# A nanobody against an Alteromonadales host cell attachment-required protein

One isoleucine on a target strand stands out at this site: the starting nanobody hydrogen-bonds to its backbone and leans on it with both CDR2 and CDR3. The target is a host cell attachment-required protein from Alteromonadales, possibly a single domain of it.

Target sequence: MSSWILVADSARARLFNAETTESALSEIESMIHPEAQQHEQKLTSDLPGSQAGGATGSHHSVGGKTAPKKYEAVKFARELCKYLEAAHNAQKFSQLIVVAAPTFLGSLRKEMSSNVAKVITLEIDKDIVEQDVNSIRGHLPTILPHLAS

Starting nanobody (VHH): DVQLVESGGGLVQPGGSLRLSCAASGFTFSSYLMGWFRQAPGKEREFIGAINGSGLPKYYAISERGRFTISRDNSKNTLYLQMNSLRPEDTAVYYCAAGRDTVKLPHLERNYLYWGQGTLVTVSS

This is the structural model for those sequences.
Amino acid sequence: MSSWILVADSARARLFNAETTESALSEIESMIHPEAQQHEQKLTSDLPGSQAGGATGSHHSVGGKTAPKKYEAVKFARELCKYLEAAHNAQKFSQLIVVAAPTFLGSLRKEMSSNVAKVITLEIDKDIVEQDVNSIRGHLPTILPHLAS
Amino acid sequence: DVQLVESGGGLVQPGGSLRLSCAASGFTFSSYLMGWFRQAPGKEREFIGAINGSGLPKYYAISERGRFTISRDNSKNTLYLQMNSLRPEDTAVYYCAAGRDTVKLPHLERNYLYWGQGTLVTVSS
């Protein structure tokens, strides 16, 4: 029996495997939405008057549009759910735990297929994608929930 | 000294599959984060995926996950990109790249020290 743990925000999703209900997490892979991260990097990494092009340009721009950022988050949630359904159909996991901030968790719920939703054993509304694996494990129950056998 | 040589590009029909290879030499391959990028005509180079030296974790641009799979064979010093369900929009020059560190931002080109010359993939009927 293996559980996957998805820890995500609107720009990045990290996948972990737990072999047993008590095991540590092993990070399997990450999915990145580069347009969302590039958008955020561009807003925060710009320097006055002298920036190189690309994602390392200007800082503190007021020019970010909420509609493009929101659209990108919904798009990311949709693609993640397609990925999870494909992985479930390929029997890559039997149980799923989902960790995301409330707004993005809501987007994931809307896009999740019924077959994957049936195997979600826990949802946690925390924005912890940037934390290390041990800290992430600490946000989960000591004994991970599992579907009744 | 350091060389990255992509191969396996070519013309393929929509819906087809292609496997790209990147042969590496001149550095300790298993110690490097390896990545794939592509550049379509008139567009900026974009990230596809990356893979740590040991083979885990893997990183994917979400739009490509499900169709593309990155892998490596450290005994052959070779990086791979398996591409399935190809579309005309996948037409681009595909580049492999090597970075020394496992970084939080594997999609940023500035984190890669060495680059191949690229291999052209054309998806057309």

Every verdict on binding, like every structure here, is computed rather than measured. Numbering runs sequentially along each chain, without an antibody scheme. All mutations are in the binder, and each variant is built on and compared with the incumbent, the best design so far.

## The CDR2 strand and the CDR3 loop

Variant 1 combines p.Lys58His in CDR2 with p.Leu105Tyr in CDR3. Lys58 pairs its backbone with target Ile28 and Ser30, while Leu105 has no lasting contact. The variant is expected to be a stronger binder and becomes the incumbent. His58 keeps the Ser30 bond and Tyr105 meets target Gln37. Binder Arg65 and Lys104 gain packing against target Glu29 and Glu130, respectively. Fuller CDR3 contact may help, though either mutation could be responsible.

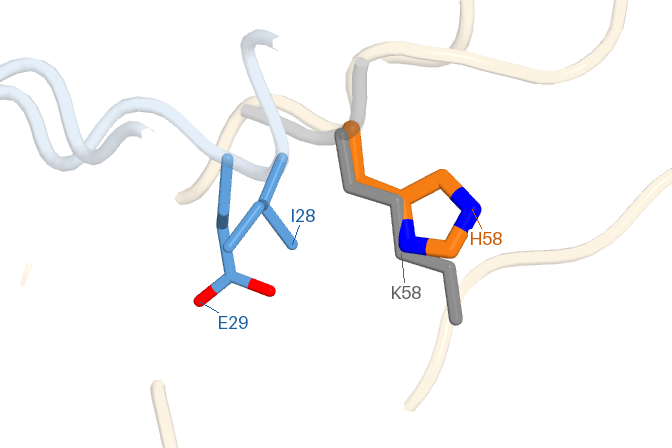
The p.Lys58His site near target Ile28 and Glu29, with the old side chain gray, the new one orange and target residues blue. The close-ups each come from a single predicted structure, whose polar contacts are dashed; the text counts only contacts that most of the models share.

Variant 2 carries p.Lys104Leu and p.Glu109Thr in CDR3. Lys104 forms a salt bridge with target Glu130 and a backbone hydrogen bond to target Arg12; Glu109 has no steady partner. A stronger binder is expected, and both mutations are carried forward. Leu104 rests against Arg12 and Glu130, while Thr109 stays unengaged. Binder Pro57 gains contact with target Ile28, although binder Tyr59 and His107 lose some contacts. Removing a positive charge beside Arg12 may outweigh the lost salt bridge.

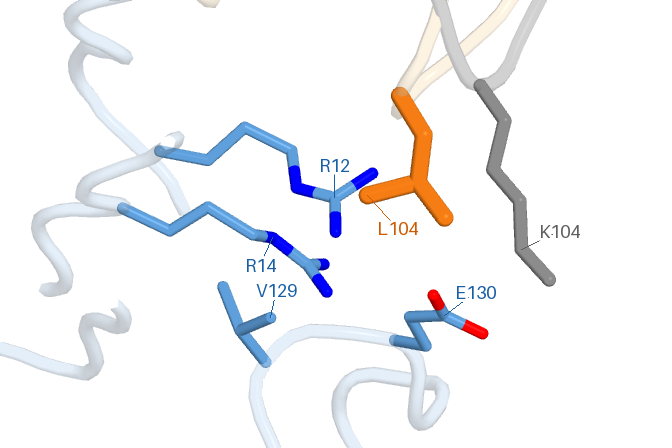
The p.Lys104Leu site with target Arg12, Arg14, Val129 and Glu130.

Variant 3 introduces p.Leu104Phe and p.Tyr105Arg. Leu104 lies against target Arg12 and Glu130, and Tyr105 only grazes these and Gln37. This pair is expected to make a weaker binder. Phe104 reaches target Arg14, and Arg105 forms a salt bridge with Glu130 but sits close to Arg12. Repulsion between the arginines may cancel that bridge's benefit.

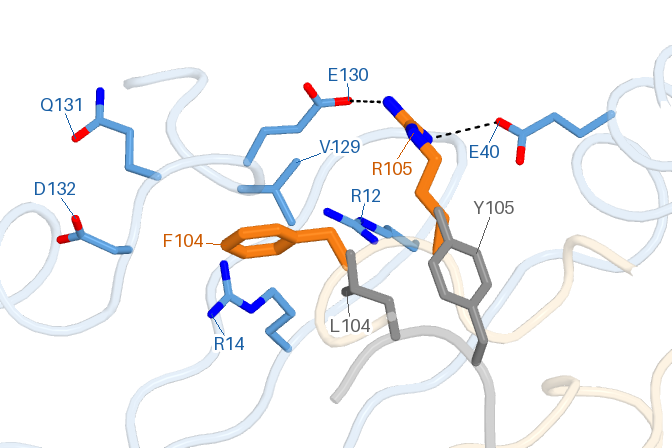
Mutations p.Leu104Phe and p.Tyr105Arg among target residues including Arg12, Arg14 and Glu130.

In variant 4, CDR2 receives p.Asn52Gly and p.His58Arg. Asn52 makes no persistent contact, and His58 pairs with the backbone of target Ile28 and Ser30. The expectation is a weaker binder. Arg58 keeps the pairing and adds a salt bridge to target Glu29, but binder Arg65 stops packing there. The arginines may compete, or glycine may loosen the loop.

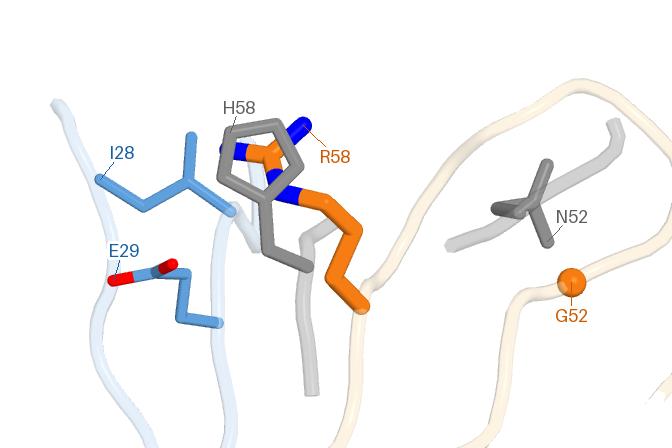
Mutations p.His58Arg and p.Asn52Gly with target Ile28 and Glu29.

Variant 5 pairs p.His58Ile with p.His107Arg. His58 bonds to the target strand, while His107 in CDR3 touches target Ile32 and Gln37. It is expected to be a far weaker binder. The complex cannot be modelled reliably, so no contacts explain the result.

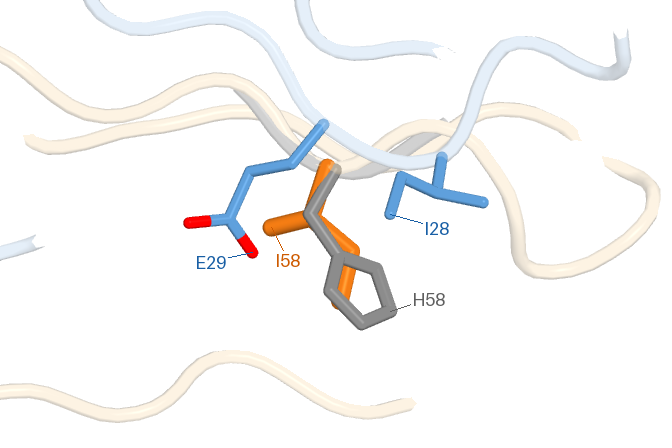
The p.His58Ile site, laid onto the earlier design's pose, near target Ile28 and Glu29.

## Around target Ile28 and Arg12

Variant 6 makes p.Leu56Val in CDR2 and p.Leu104Phe. Leu56 covers target Ile28, and Leu104 contacts target Arg12 and Glu130. A weaker binder is expected. Phe104 retains both partners, but Val56 loses Ile28, and binder Pro57, His58 and Tyr60 each give up a strand contact. Valine is probably too short to support this end of the pairing.

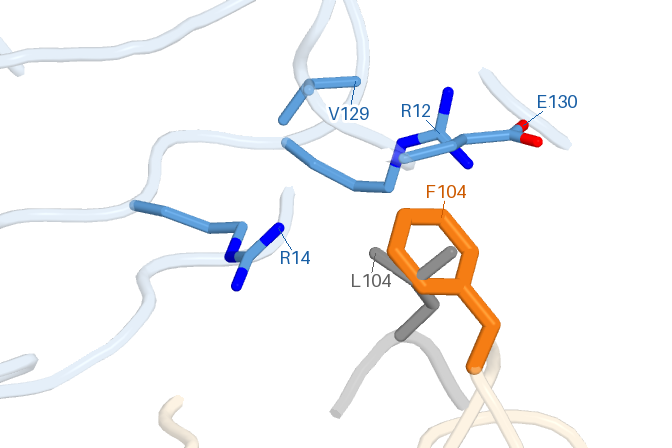
The p.Leu104Phe site with target Arg12, Arg14, Val129 and Glu130.

Variant 7 has only p.Pro57Val, replacing a CDR2 proline that sits against target Glu27 and Ile28. This change is expected to give a much weaker binder. Val57 holds neither contact and the pose shifts. Binder His58 loses its bond to Ile28, while binder Tyr60 and Ile62 come away from target Glu29 and Met31, respectively. The proline ring likely provides both packing and a backbone shape suited to the strand.

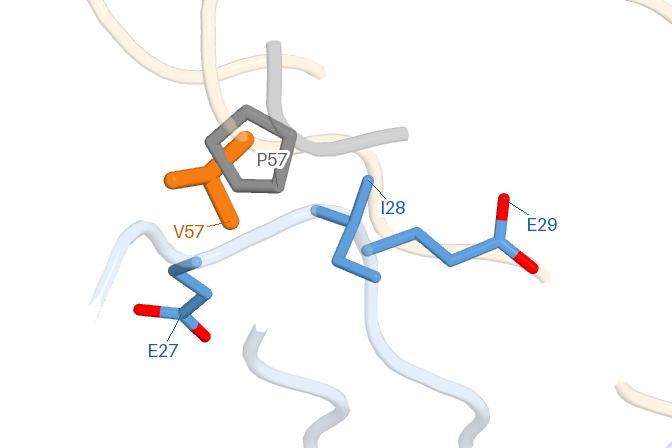
The p.Pro57Val site beside target Glu27, Ile28 and Glu29.

Variant 8 alters CDR3 with p.Val103Asp and p.Leu104Gln. Val103 leans on target Arg14, and Leu104 on target Arg12 and Glu130. The result is expected to be a weaker binder. Asp103 finds no stable partner, despite the nearby arginine, while Gln104 hydrogen-bonds to Arg12 and the Glu130 backbone. These polar bonds apparently do not repay the lost nonpolar packing.

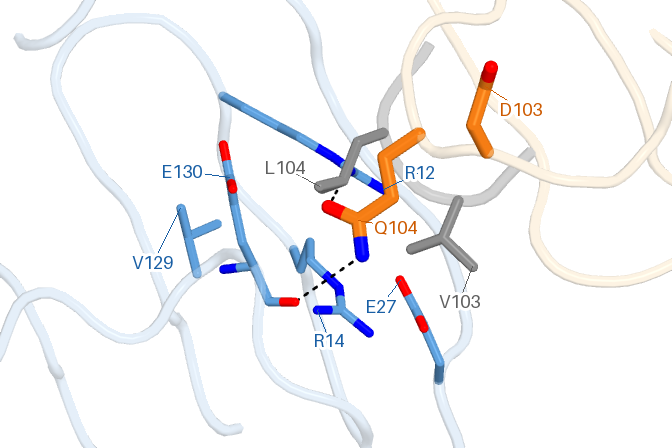
Mutations p.Leu104Gln and p.Val103Asp near target Arg12, Arg14 and Glu130.

Variant 9 joins p.Leu56Asp with p.Val103Leu, at residues touching target Ile28 and Arg14, respectively. A far weaker binder is expected. Asp56 only brushes Ile28, Leu103 loses Arg14, and binder Pro57 and His58 also let go of Ile28. A carboxylate is plausibly a poor neighbour for isoleucine, though its effect is not isolated.

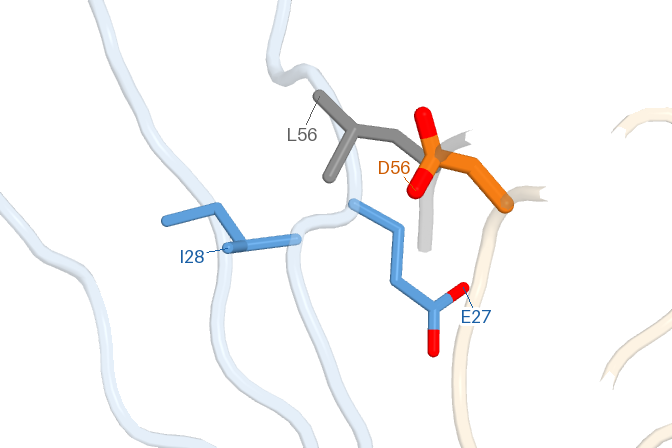
The p.Leu56Asp site beside target Glu27 and Ile28.

Variant 10 carries p.Leu104Trp and p.His107Leu. Leu104 contacts target Arg12 and Glu130, and His107 contacts target Ile32 and Gln37. Together the mutations are expected to yield a much weaker binder. No dependable bound arrangement emerges, so blaming tryptophan's bulk or the loss of polarity at 107 remains conjecture.

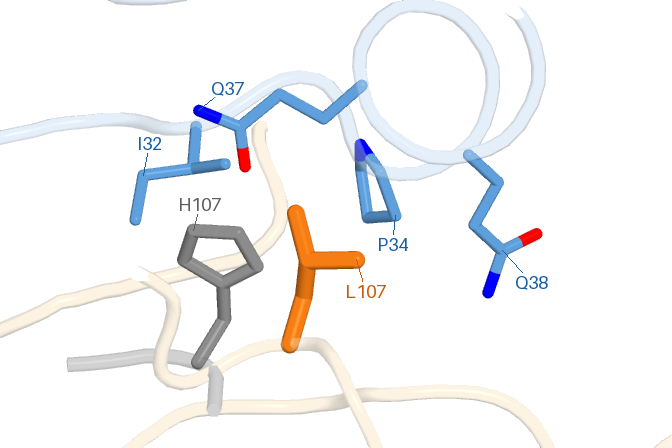
The p.His107Leu site with target Ile32, Pro34, Gln37 and Gln38.

Variant 11 makes p.Leu56Asn alone, at the leucine covering target Ile28. It is expected to be a weaker binder. Asn56 has no lasting contact, although CDR3 gains contacts with target Arg12 and Pro34. Since asparagine is roughly leucine's size, nonpolar character probably matters here as well as reach.

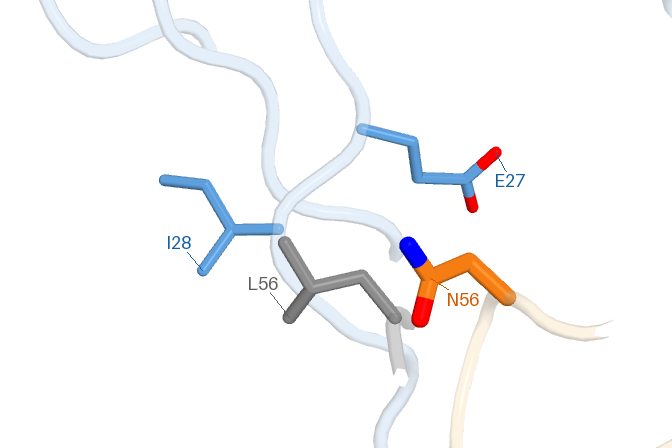
The p.Leu56Asn site beside target Glu27 and Ile28.

## CDR3 packing and the framework

Variant 12 combines p.Val103Asp and p.Leu104Tyr, replacing the side chains that lie along target Arg14, Arg12 and Glu130. The expectation is a far weaker binder. Asp103 is unengaged, and Tyr104 contacts only Arg12. Binder Phe47, in the framework, also loses target Ile32, suggesting that the disturbance spreads beyond the loop.

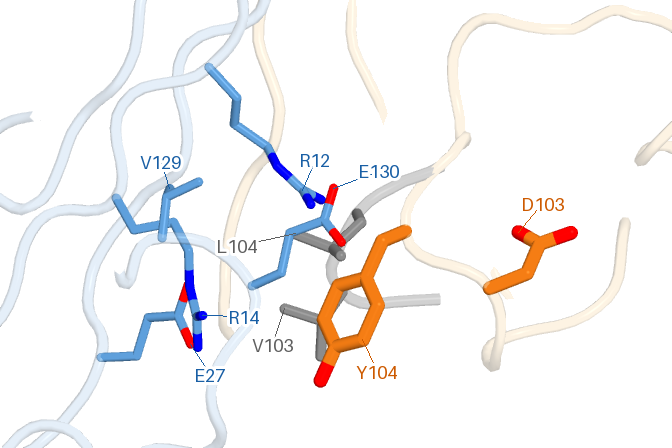
Mutations p.Leu104Tyr and p.Val103Asp near target Arg12, Arg14 and Glu130.

Variant 13 brings p.Leu104Met and p.Asn111Ser to CDR3. Leu104 spans target Arg12 and Glu130, whereas Asn111 has no regular partner. A weaker binder is expected. Met104 merely skims Arg12 and Ser111 remains free, though binder Tyr59 regains target Ile32. Flexible methionine may settle less well here than branched leucine.

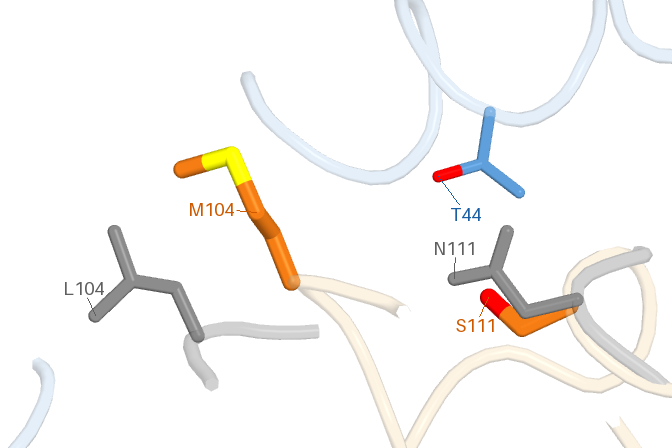
Mutations p.Leu104Met and p.Asn111Ser with target Thr44, the old binder laid onto the new pose.

Variant 14 has p.Leu104Phe and p.His107Thr. Leu104 meets target Arg12 and Glu130, and His107 meets target Ile32 and Gln37. This combination is expected to be a much weaker binder. Thr107 keeps both partners and hydrogen-bonds to Gln37, but Phe104 makes only glancing contacts. Target Ile32 gains binder Tyr59 and loses binder Phe47. Poorer seating of CDR3 may outweigh the new bond.

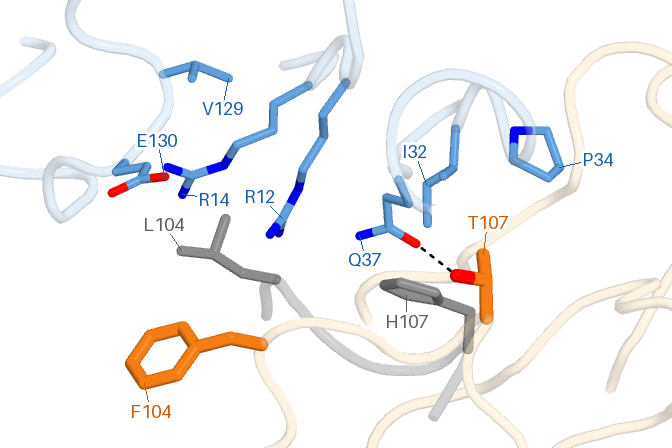
Mutations p.Leu104Phe and p.His107Thr among target residues including Arg12, Ile32, Gln37 and Glu130.

## The strand pairing and its charged neighbours

Variant 15 pairs p.His58Lys with p.Val103Asp. His58 bonds to the backbone of target Ile28 and Ser30, and Val103 touches target Arg14. It is expected to be a weaker binder. Lys58 preserves the pairing, while Asp103 loses Arg14. That loss is the visible difference, though lysine may also contribute.

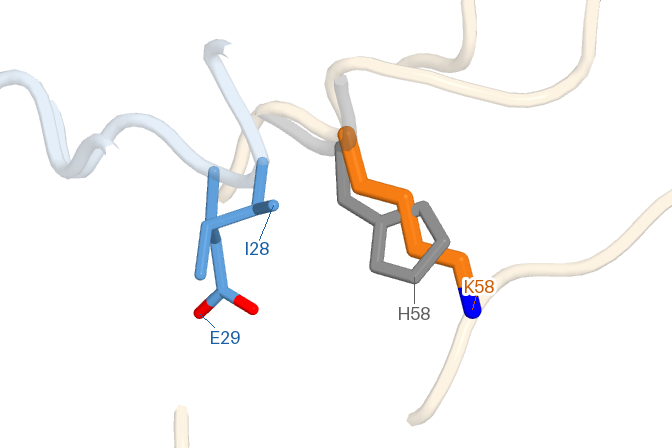
The p.His58Lys site near target Ile28 and Glu29.

Variant 16 introduces p.Leu56Pro and p.Pro57Gln. Both old residues touch target Ile28, and Pro57 also meets target Glu27. The pair is expected to give a weaker binder. Gln57 packs against and hydrogen-bonds to Glu27, but neither new residue holds Ile28, and binder His58 loses its bond there. The Glu27 contact may compensate only in part.

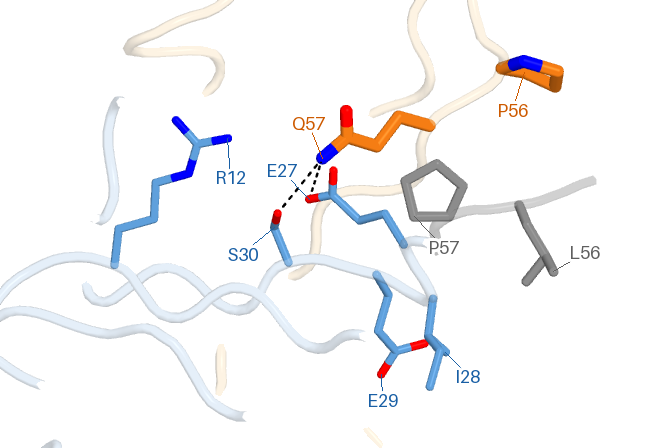
Mutations p.Pro57Gln and p.Leu56Pro with target Arg12 and Glu27 through Ser30.

Variant 17 makes just p.Leu104Glu, at the leucine resting on target Arg12 and Glu130. A far weaker binder is expected. Glu104 makes a backbone hydrogen bond to Arg12, with no salt bridge or packing. The likely costs are lost nonpolar contact and repulsion from Glu130.

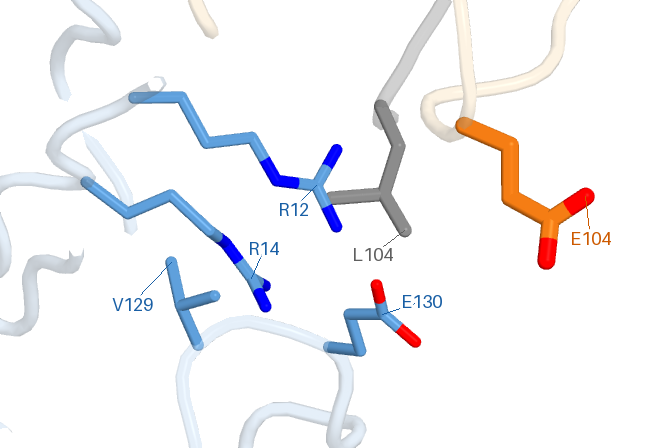
The p.Leu104Glu site with target Arg12, Arg14, Val129 and Glu130.

Variant 18 makes just p.His107Glu, at the histidine resting on target Ile32 and Gln37. It is expected to be a stronger binder and becomes the incumbent. Glu107 gives up Gln37, keeps Ile32 and forms a salt bridge with target Arg12. From here, an acid can apparently pair with that arginine while its methylene groups still cover the isoleucine.

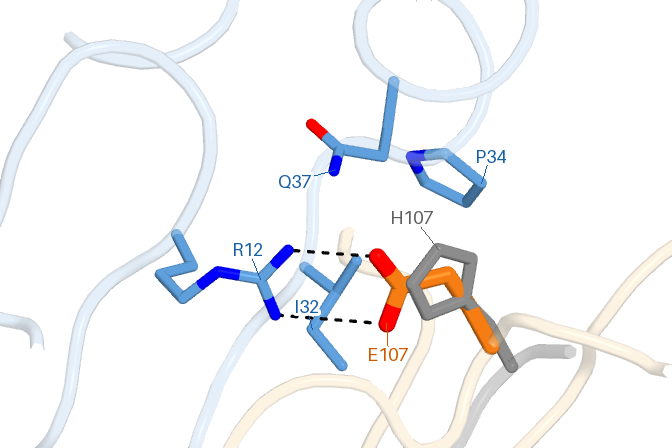
The p.His107Glu site with target Arg12, Ile32, Pro34 and Gln37.

## The whole interface

The best design is variant 18, carrying p.Lys58His, p.Lys104Leu, p.Leu105Tyr, p.His107Glu and p.Glu109Thr. It is expected to be a far stronger binder than the start, with moderate confidence in the modelled interface.

Final sequence: DVQLVESGGGLVQPGGSLRLSCAASGFTFSSYLMGWFRQAPGKEREFIGAINGSGLPHYYAISERGRFTISRDNSKNTLYLQMNSLRPEDTAVYYCAAGRDTVLYPELTRNYLYWGQGTLVTVSS

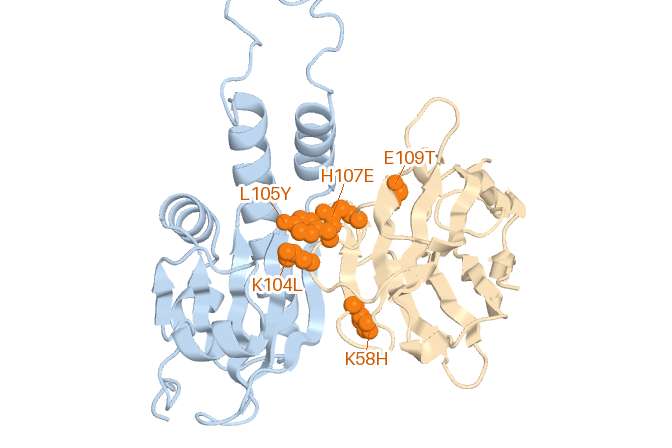
The final complex, with the target pale blue, the binder pale orange and side chains that differ from the start as orange spheres.

The predictions favor a binder whose backbone at His58, Tyr60 and Ile62 pairs with target Ile28, Ser30 and Ile32. In the framework, Ile62 also packs against target Met31 and Phe76, while binder Arg65 and Glu44 form salt bridges with target Glu29 and Lys42; no variant tests these framework positions. Beside target Ile28, the preference is for nonpolar leucine at binder position 56 and rigid proline at 57.

In CDR3, the predictions favor leucine at 104 and glutamate at 107, within reach of target Arg12. Support for binder His58, Val103 and Tyr105 comes only from paired mutations, and Thr109 has no evident role. The predictions argue against shorter or polar residues at 56, replacing Pro57, and an acid at 104. Less directly, they also disfavor aromatics at 104, aspartate at 103 and arginine at 105 or 107.